# Reading a Protein Interface One Substitution at a Time

The target is the Methyltransferase FkbM domain-containing protein from *Panagrolaimus*; the binder is a 70-residue minibinder. Every structure and every effect on binding described here was computed by a structure prediction model, not measured.

Target sequence: MGRYDEDKVFLPLKTTFNQSKCTWLTVGIGGDDDVEKAFKEKYPKCQIFGIEASPDQYANFEKYGTVIPYGVGVTSENVTLTVRKIERYHNETIKVFAFSELLDNFVKSRLVHYMTIDIEGFEFGILEALLPSKKLYKEGITLCQVSFKAS

Starting binder sequence: QDDDTVRVTLRFDLETGRYSILIENPSKSGDNSSLDDVFARFLPRLREGNIVIIDARLRDGKFYIDFRAV

The predicted pose of the binder on its target:
Amino acid sequence: MGRYDEDKVFLPLKTTFNQSKCTWLTVGIGGDDDVEKAFKEKYPKCQIFGIEASPDQYANFEKYGTVIPYGVGVTSENVTLTVRKIERYHNETIKVFAFSELLDNFVKSRLVHYMTIDIEGFEFGILEALLPSKKLYKEGITLCQVSFKAS
Amino acid sequence: QDDDTVRVTLRFDLETGRYSILIENPSKSGDNSSLDDVFARFLPRLREGNIVIIDARLRDGKFYIDFRAV
Repeated sequence: MGRYDEDKVFLPLKTTFNQSKCTWLTVGIGGDDDVEKAFKEKYPKCQIFGIEASPDQYANFEKYGTVIPYGVGVTSENVTLTVRKIERYHNETIKVFAFSELLDNFVKSRLVHYMTIDIEGFEFGILEALLPSKKLYKEGITLCQVSFKAS
Repeated sequence: QDDDTVRVTLRFDLETGRYSILIENPSKSGDNSSLDDVFARFLPRLREGNIVIIDARLRDGKFYIDFRAV
């Protein structure tokens, strides 16, 4: 009864027969892998990748997927961020990859069937760049379903 | 805070080449005005694309756009 009313971030694959090539990408694991675990149980042949620069935010993601331990941004660079670890804030320098380089180096495909984004401030920028005639679209990147929250 | 958060879903159908975008505010179901700020930020970027809008609707606090590349 409540299951159909739950907020799901993915829909069934209708148009693909090659489920061994199904790719899920979480951008920002954020210490919560409930959706990704449920997805893996339903589609066990899909490859699941999660981008998360902070090891304390991996949750149990490594048990069923691959963690990409970097940031994602418009260009590849080193970025100094204020991060929270165990109720404390401190500065860390992390390596950030341009989205296409991240796909090429870690996912090995520019076709992603499911994606969630939880990197505040970057969601609309990535979405816009995937639209026709924009940067990521011109680079041949295809995202079949992307879901995110924005304020 | 939480009542200002929207969920955005983009879909691209590999067979038809069509895009659909759904925007909704789960905390304010049926409240269309909760989407105004998102439209102001997103719609100009969408219109800069080389697209043909197939359908656009706002109902029950949900806004969706179907479009394709030119």

In the starting model, the binder's first strand lay along a target strand. Binder residues V6, V8, L10 and F12 formed backbone-to-backbone hydrogen bonds with target residues A150, F148, V146 and C144. Beside this seam, the binder's helix placed V38, F42, R45 and L46 over a target helix and the loop after it, around F124, L127, E128 and L131. Binder residues Y19, I51, F67 and A69, from the other strands, covered target residues L131 and P132. Charge mattered at the edges: binder R7 paired with target D7, and binder E48 with target K134.

Each trial below altered the incumbent, meaning the best design so far. Before reading each outcome, try to predict it from the contacts.

## 1. F67M and A69M

Both substitutions fell on the binder's fourth strand. F67 rested on the target's L131, and A69 sat against the target's P132.

Flag on F67M with A69M: possible affinity loss, by prediction. The incumbent stayed as it was. The model gave no reliable placement for either methionine. One inference is that flexible methionines fit this nonpolar patch less well than a flat ring and a small methyl group, though the pair cannot be separated.

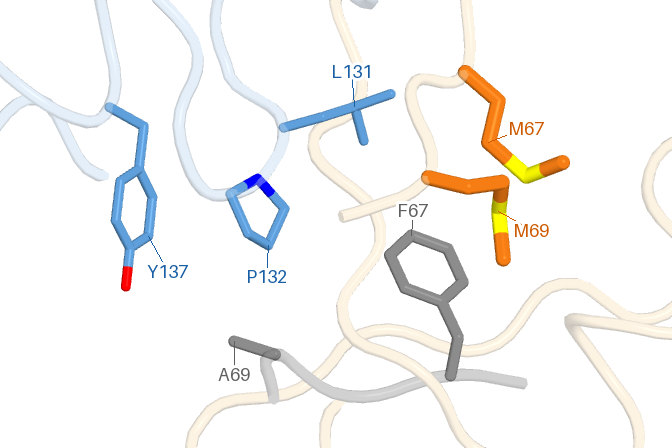
Close-up of F67M and A69M laid onto the earlier design's pose, with old side chains in gray, new ones in orange and target residues L131, P132 and Y137 in blue. Each close-up shows one of several predicted models, with close polar atoms joined by dashes; the description keeps to bonds found in a majority of the models.

## 2. D4A and Y64R

D4, in the loop before strand 1, only grazed the target's A150 and S151. Y64, on strand 4, had no steady contact with the target.

With D4A and Y64R, the association of binder and target was predicted to improve, and the double variant became the incumbent. Yet A4 grazed the same two residues, and R64 still touched nothing steadily. The one new feature, binder R7 lying near the like-charged K149 of the target, would not be expected to help. The contacts therefore leave this gain unexplained.

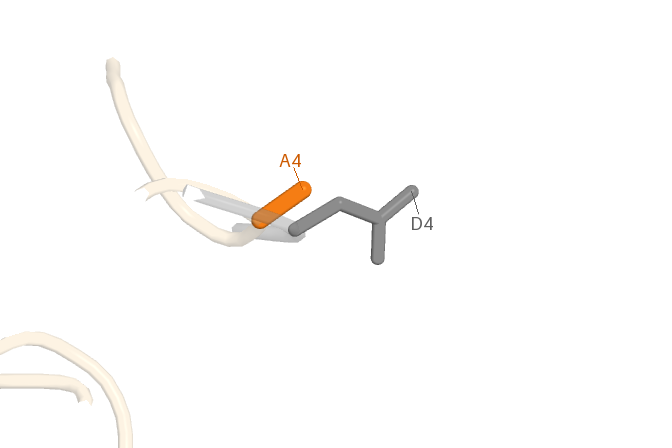
Close-up of D4A, with no target residue near enough to be drawn.

## 3. A4R, F12L and E24R

A4 still made only light contact with A150 and S151. F12, on strand 1, lay against the target's T142 while its backbone bonded to C144. E24, on strand 2, had no steady target contact.

Predicted binding to the target after this triple substitution: reduced, tentatively, but by a large margin. The incumbent was retained. None of the three new side chains was placed with confidence. Leucine is nonpolar like phenylalanine but lacks its broad aromatic ring, so poorer cover over T142 may have contributed. The two added arginines could equally share the blame.

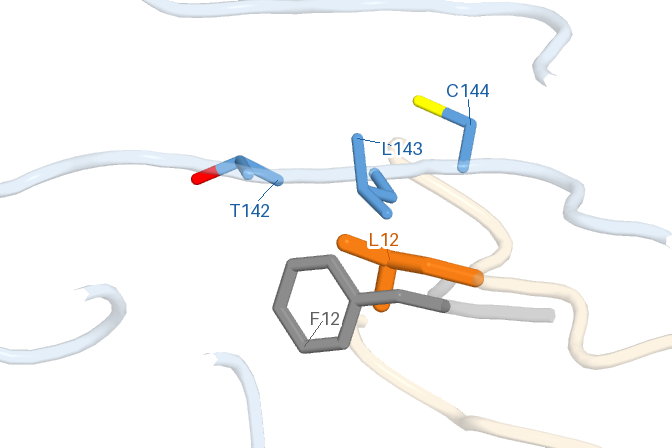
Close-up of F12L beside target residues T142, L143 and C144.

## 4. L10V

This substitution stood alone. L10, in the middle of strand 1, reached the target's L127 and V146, and its backbone bonded to V146.

Following L10V, the binder–target complex showed impaired binding in the prediction, and the incumbent did not change. The model offered no dependable contacts for V10. Valine is nonpolar too, but shorter, so it probably filled the space beside L127 less well.

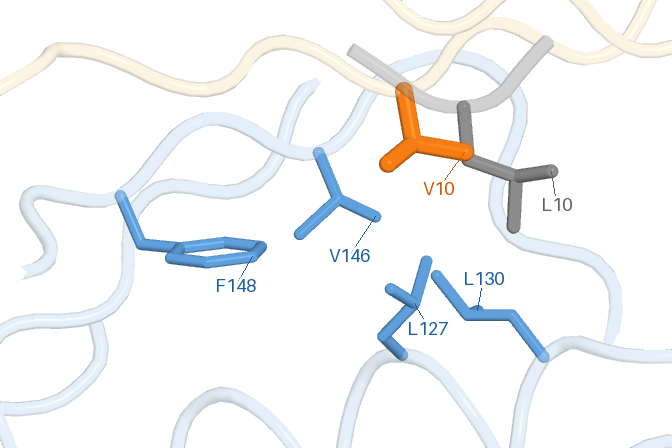
Close-up of L10V with target residues L127, L130, V146 and F148.

## 5. T9V and L10V

Here the same L10V came with a change at its neighbor. T9 lightly touched the target's V9, V146 and S147; L10 had the contacts just described.

The T9V and L10V variant was scored, and the predicted verdict was detrimental. The incumbent held its place. Neither valine had a trustworthy pose. Since L10V alone was also predicted to weaken binding, the shorter side chain at position 10 may account for the loss. T9V clearly did not rescue it, but its own effect remains unknown.

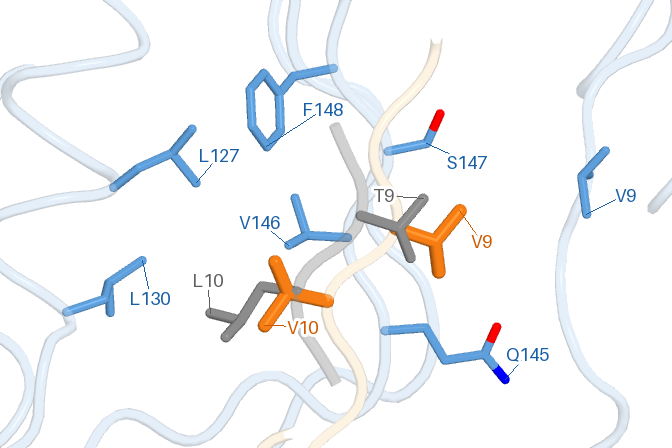
Close-up of T9V and L10V with target residues V9, L127, L130, Q145, V146, S147 and F148.

## 6. T9I, R11Q and F12R

Three strand 1 residues changed together. T9 made light contacts, R11 lay on the target's L11 and Q145, and F12 covered T142 while its backbone held C144.

Flag on this trio: possible affinity loss, and a large one by prediction. It was not carried forward. No new side chain could be placed reliably. Arginine at position 12 exchanges a nonpolar ring for a charged chain, a plausible source of trouble, but the other two changes were never separated from it.

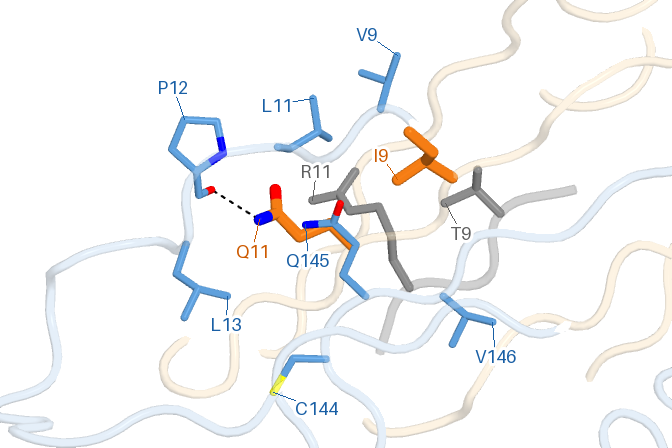
Close-up of T9I and R11Q with target residues V9, L11, P12, L13, C144, Q145 and V146.

## 7. R11D

Position 11 now changed alone, from a positive side chain to a shorter negative one. R11 had rested on the target's L11 and Q145.

With R11D, the association seemed to improve in the prediction, and D11 joined the incumbent. It sat against the target's K14 and hydrogen-bonded to Q145. Nearby, binder D13 also came to rest on K14, and the backbone of binder N50 bonded to S133, while binder L46 lost its contact with L131. The likely reason is charge: an acidic side chain suits a neighboring lysine.

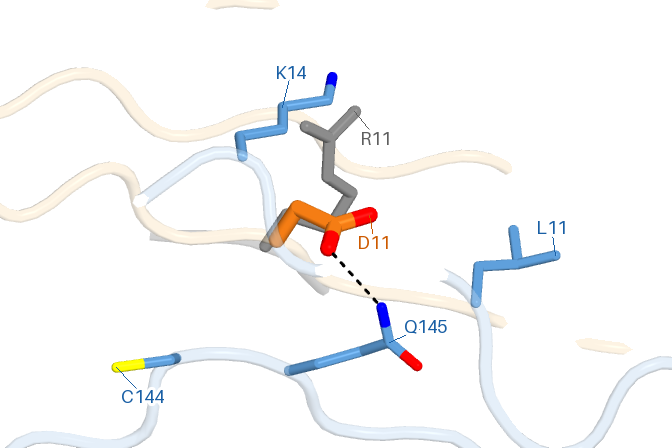
Close-up of R11D with target residues L11, K14, C144 and Q145.

## 8. D13N and Y19W

D13, near the end of strand 1, lay against the target's K14. Y19, on strand 2, rested on the target's P132.

Modelled binding to the target after D13N and Y19W: reduced, tentatively, with a large drop. The incumbent remained in place. Neither replacement had a confident pose. Asparagine is similar in size to aspartate but uncharged, so a weaker attraction to K14 is one possible cause. The larger ring of tryptophan beside P132 is another.

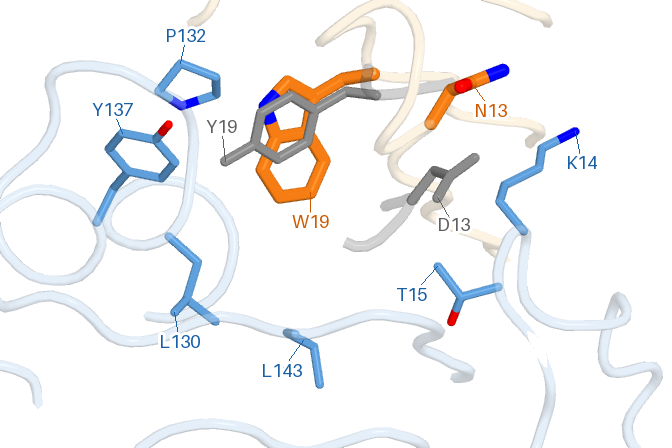
Close-up of D13N and Y19W with target residues K14, T15, L130, P132, Y137 and L143.

## 9. E24Q, P26L and G49A

E24 and P26 had no steady contact with the target. G49, in the loop after the helix, only skimmed P132, S133 and K134.

Following these three substitutions, the complex showed improved binding by prediction, and all three were carried forward. L26 now lay on the target's K149 and A49 on L131, while Q24 remained without steady contact. Binder A4 also reached K149, the backbone of D3 bonded to S151, and T5 exchanged its packing on K149 for a backbone pairing with A150. The added nonpolar surface at positions 26 and 49 probably helped, though the trial cannot divide the credit.

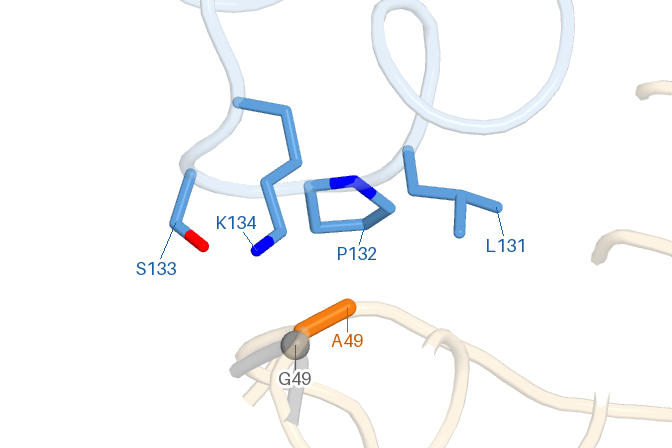
Close-up of G49A with target residues L131, P132, S133 and K134.

## 10. R7Q and Y19M

R7, on strand 1, hydrogen-bonded to the backbone of the target's D5 and E6 and lay along K149 despite their like charges. Y19 still covered P132.

The R7Q and Y19M variant was scored, and the predicted verdict was strongly detrimental. The incumbent was kept. Neither new side chain was confidently placed. Glutamine can hydrogen-bond but has no positive charge to offer this acidic stretch of the target. That may matter, as may the loss of tyrosine's ring at position 19.

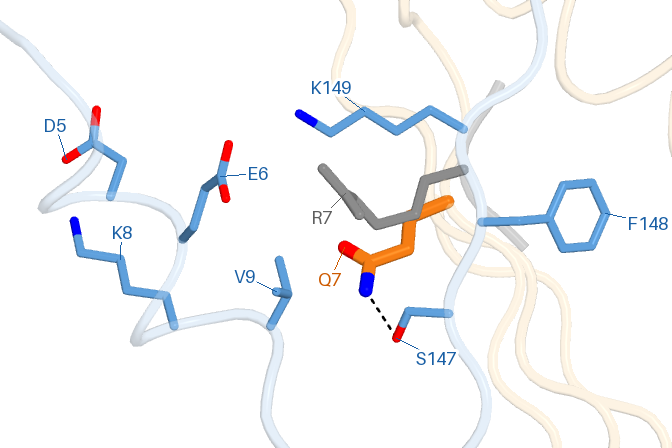
Close-up of R7Q with target residues D5, E6, K8, V9, S147, F148 and K149.

## 11. R45M

This was a single substitution on the helix. R45 lay against the target's E128 and formed a salt bridge with it.

Flag on R45M: possible no-op for affinity, as predicted. The incumbent kept R45. M45 touched both F124 and E128, but the salt bridge was gone, and binder V6, V8 and L10 each lost a packing contact. Added nonpolar contact with F124 may have offset the lost charge pairing.

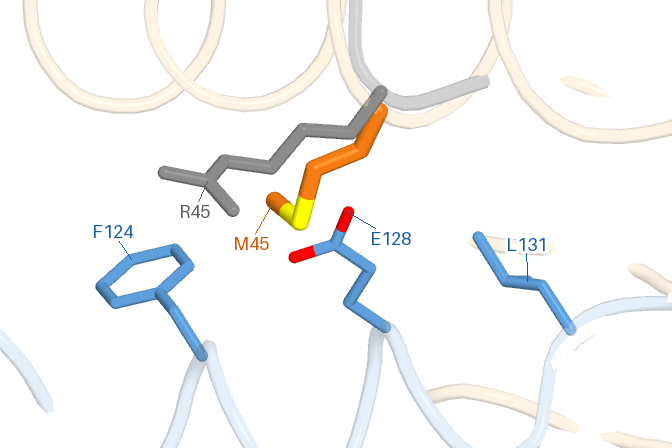
Close-up of R45M with target residues F124, E128 and L131.

## 12. F42I and E48D

Both changes lay on the helix. F42 covered the target's F124, L127 and L131. E48 paired with K134 but sat close to the like-charged E128.

With F42I and E48D, the association seemed to improve in the prediction, and both entered the incumbent. I42 kept F124 and L127 but not L131. D48 stayed near E128, and its backbone bonded to K134 in place of the salt bridge. Binder V38 gained S151 and R45 gained F124, while D3, V6 and R7 each lost a contact. With such mixed changes, the contacts do not clearly explain the gain.

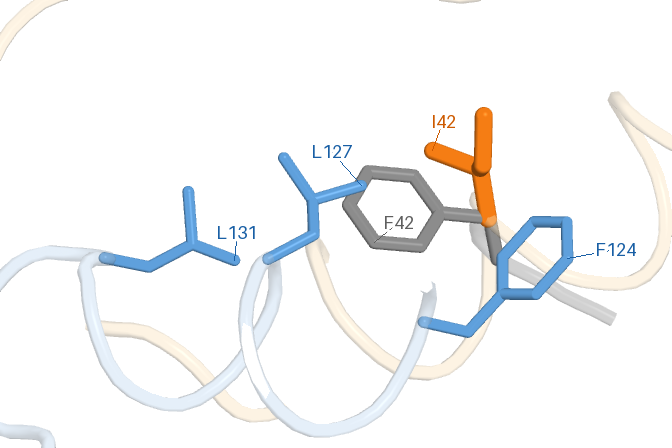
Close-up of F42I with target residues F124, L127 and L131.

## 13. A4N, L10V and F12H

A4 now lay on the target's K149 and A150, L10 on L127, and F12 on T142. The backbones of L10 and F12 also paired with V146 and C144.

Predicted binding to the target after this trio: reduced, tentatively, and by a large amount. The incumbent survived. Both backbone pairings remained, but V10 lost L127, H12 touched C144 instead of T142, and N4 made only slight contact. Lost nonpolar cover is the likeliest reading, and it agrees with the separate result for L10V.

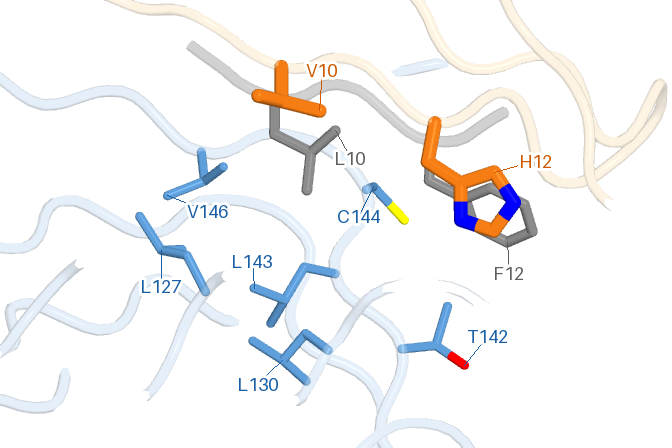
Close-up of L10V and F12H with target residues L127, L130, T142, L143, C144 and V146.

## 14. Q1N and F12I

Q1, at the binder's start, brushed the target's E120 and K149. F12 had its usual place over T142, with its backbone bonded to C144.

Following Q1N and F12I, the modelled complex showed impaired binding, and neither change was adopted. I12 kept the backbone bond but not the contact with T142, while N1 still only brushed the target. Isoleucine is nonpolar but has no ring, which probably left T142 less well covered.

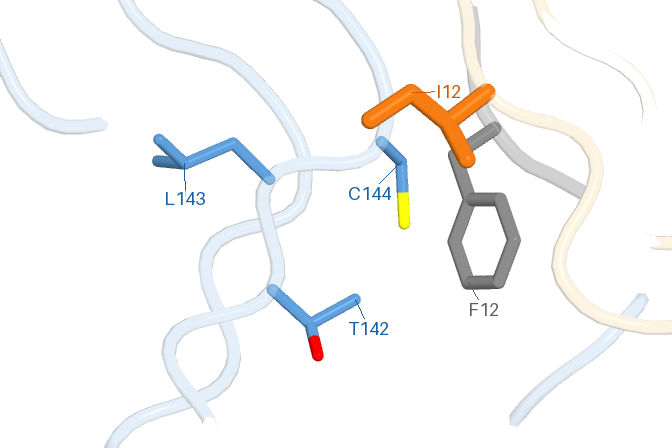
Close-up of F12I with target residues T142, L143 and C144.

## 15. R68K

This substitution stood alone on strand 4, exchanging one positive side chain for another. R68 had no steady contact with the target.

The R68K variant was scored, and the predicted verdict was inconsequential. The incumbent stayed. K68 made no steady contact either, and binder V38 lost its touch on S151. With charge preserved away from the interface, little change is unsurprising.

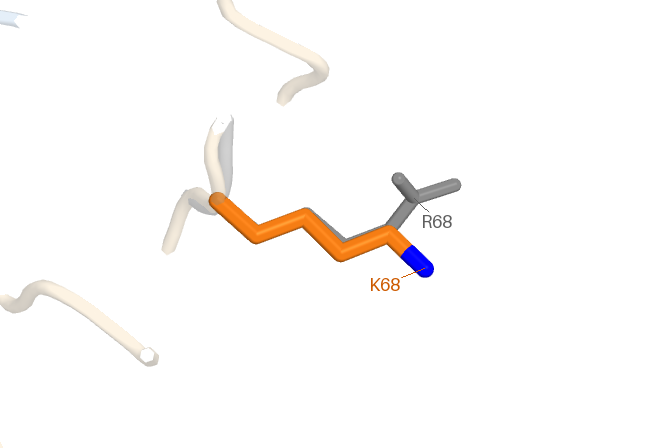
Close-up of R68K, with no target residue near enough to be drawn.

## 16. D3E and A69E

D3, in the opening loop, grazed the target's S151. A69 sat against P132.

Flag on D3E with A69E: possible affinity loss, according to the prediction. The incumbent was unchanged. E69 kept P132 and even gained a hydrogen bond to the target's Y137, but E3 lost steady contact, and R7 lost a hydrogen bond to S147. A charged group beside a proline may cost more than one new bond returns, though D3E could also have contributed.

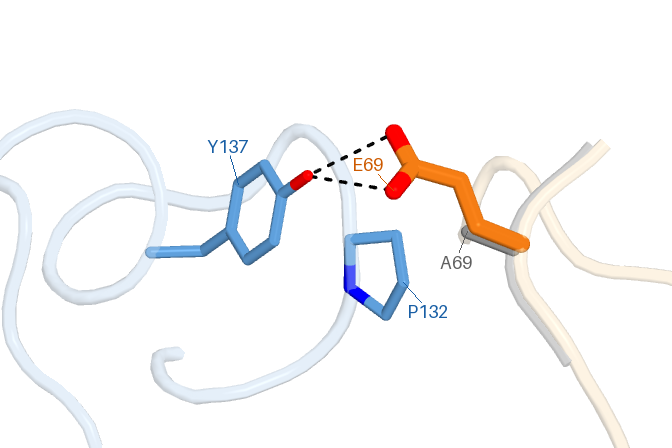
Close-up of A69E with target residues P132 and Y137.

## 17. T9D, R45Q and A49Y

T9 now lay on the target's Q145. R45 touched F124 and paired with E128, and A49 rested on L131.

With this trio, the association seemed to deteriorate, with a large predicted loss, and the incumbent stood. No replacement had a dependable pose. R45M had been nearly neutral, so losing the salt bridge is unlikely to be the whole story. Tyrosine's bulk in alanine's place is one candidate, but the three effects cannot be separated.

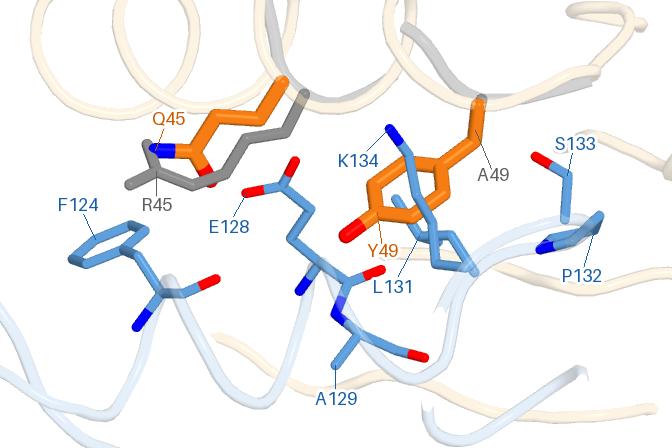
Close-up of T9D's companions R45Q and A49Y laid onto the earlier design's pose, with target residues F124, E128, A129, L131, P132, S133 and K134.

## The final design

The overall best was the incumbent from trial 12, predicted to bind far better than the start. It carries D4A, R11D, E24Q, P26L, F42I, E48D, G49A and Y64R.

Final binder sequence: QDDATVRVTLDFDLETGRYSILIQNLSKSGDNSSLDDVFARILPRLRDANIVIIDARLRDGKFRIDFRAV

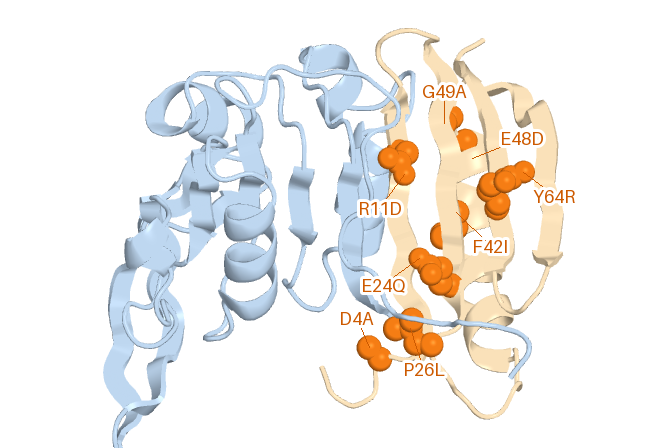
The whole final complex, with the target in pale blue, the binder in pale orange and the side chains that differ from the start as orange spheres.

## What this target wants from a binder

The predictions favor a binder strand paired with target residues 144 to 150, but backbone pairing alone is not enough. Position 10 wants leucine's reach toward L127: valine was predicted to be worse alone and in both combinations. Position 12 appears to want phenylalanine over T142. Leucine, arginine, histidine and isoleucine all appeared in weaker variants, though always with other changes.

Near the target's K14, acidic side chains look suitable. R11D has the clearest support because it was tested alone; keeping D13 is a more tentative lesson. At position 7, arginine suits the acidic stretch around D5, E6 and D7, although R7Q was never isolated.

Around L131 and P132, the predictions favor keeping F67, Y19 and a small, uncharged A69, again with doubt from combined changes. A small alanine at 49 and a leucine at 26 came with a gain, as did isoleucine at 42. Position 45 tolerates either arginine or methionine.

What to avoid, then, is shortening L10, giving up the ring at 12, or placing charge or bulk against the L131 and P132 patch without testing it alone. New contacts are not proof of a gain: A69E added a hydrogen bond in a variant predicted to be weaker.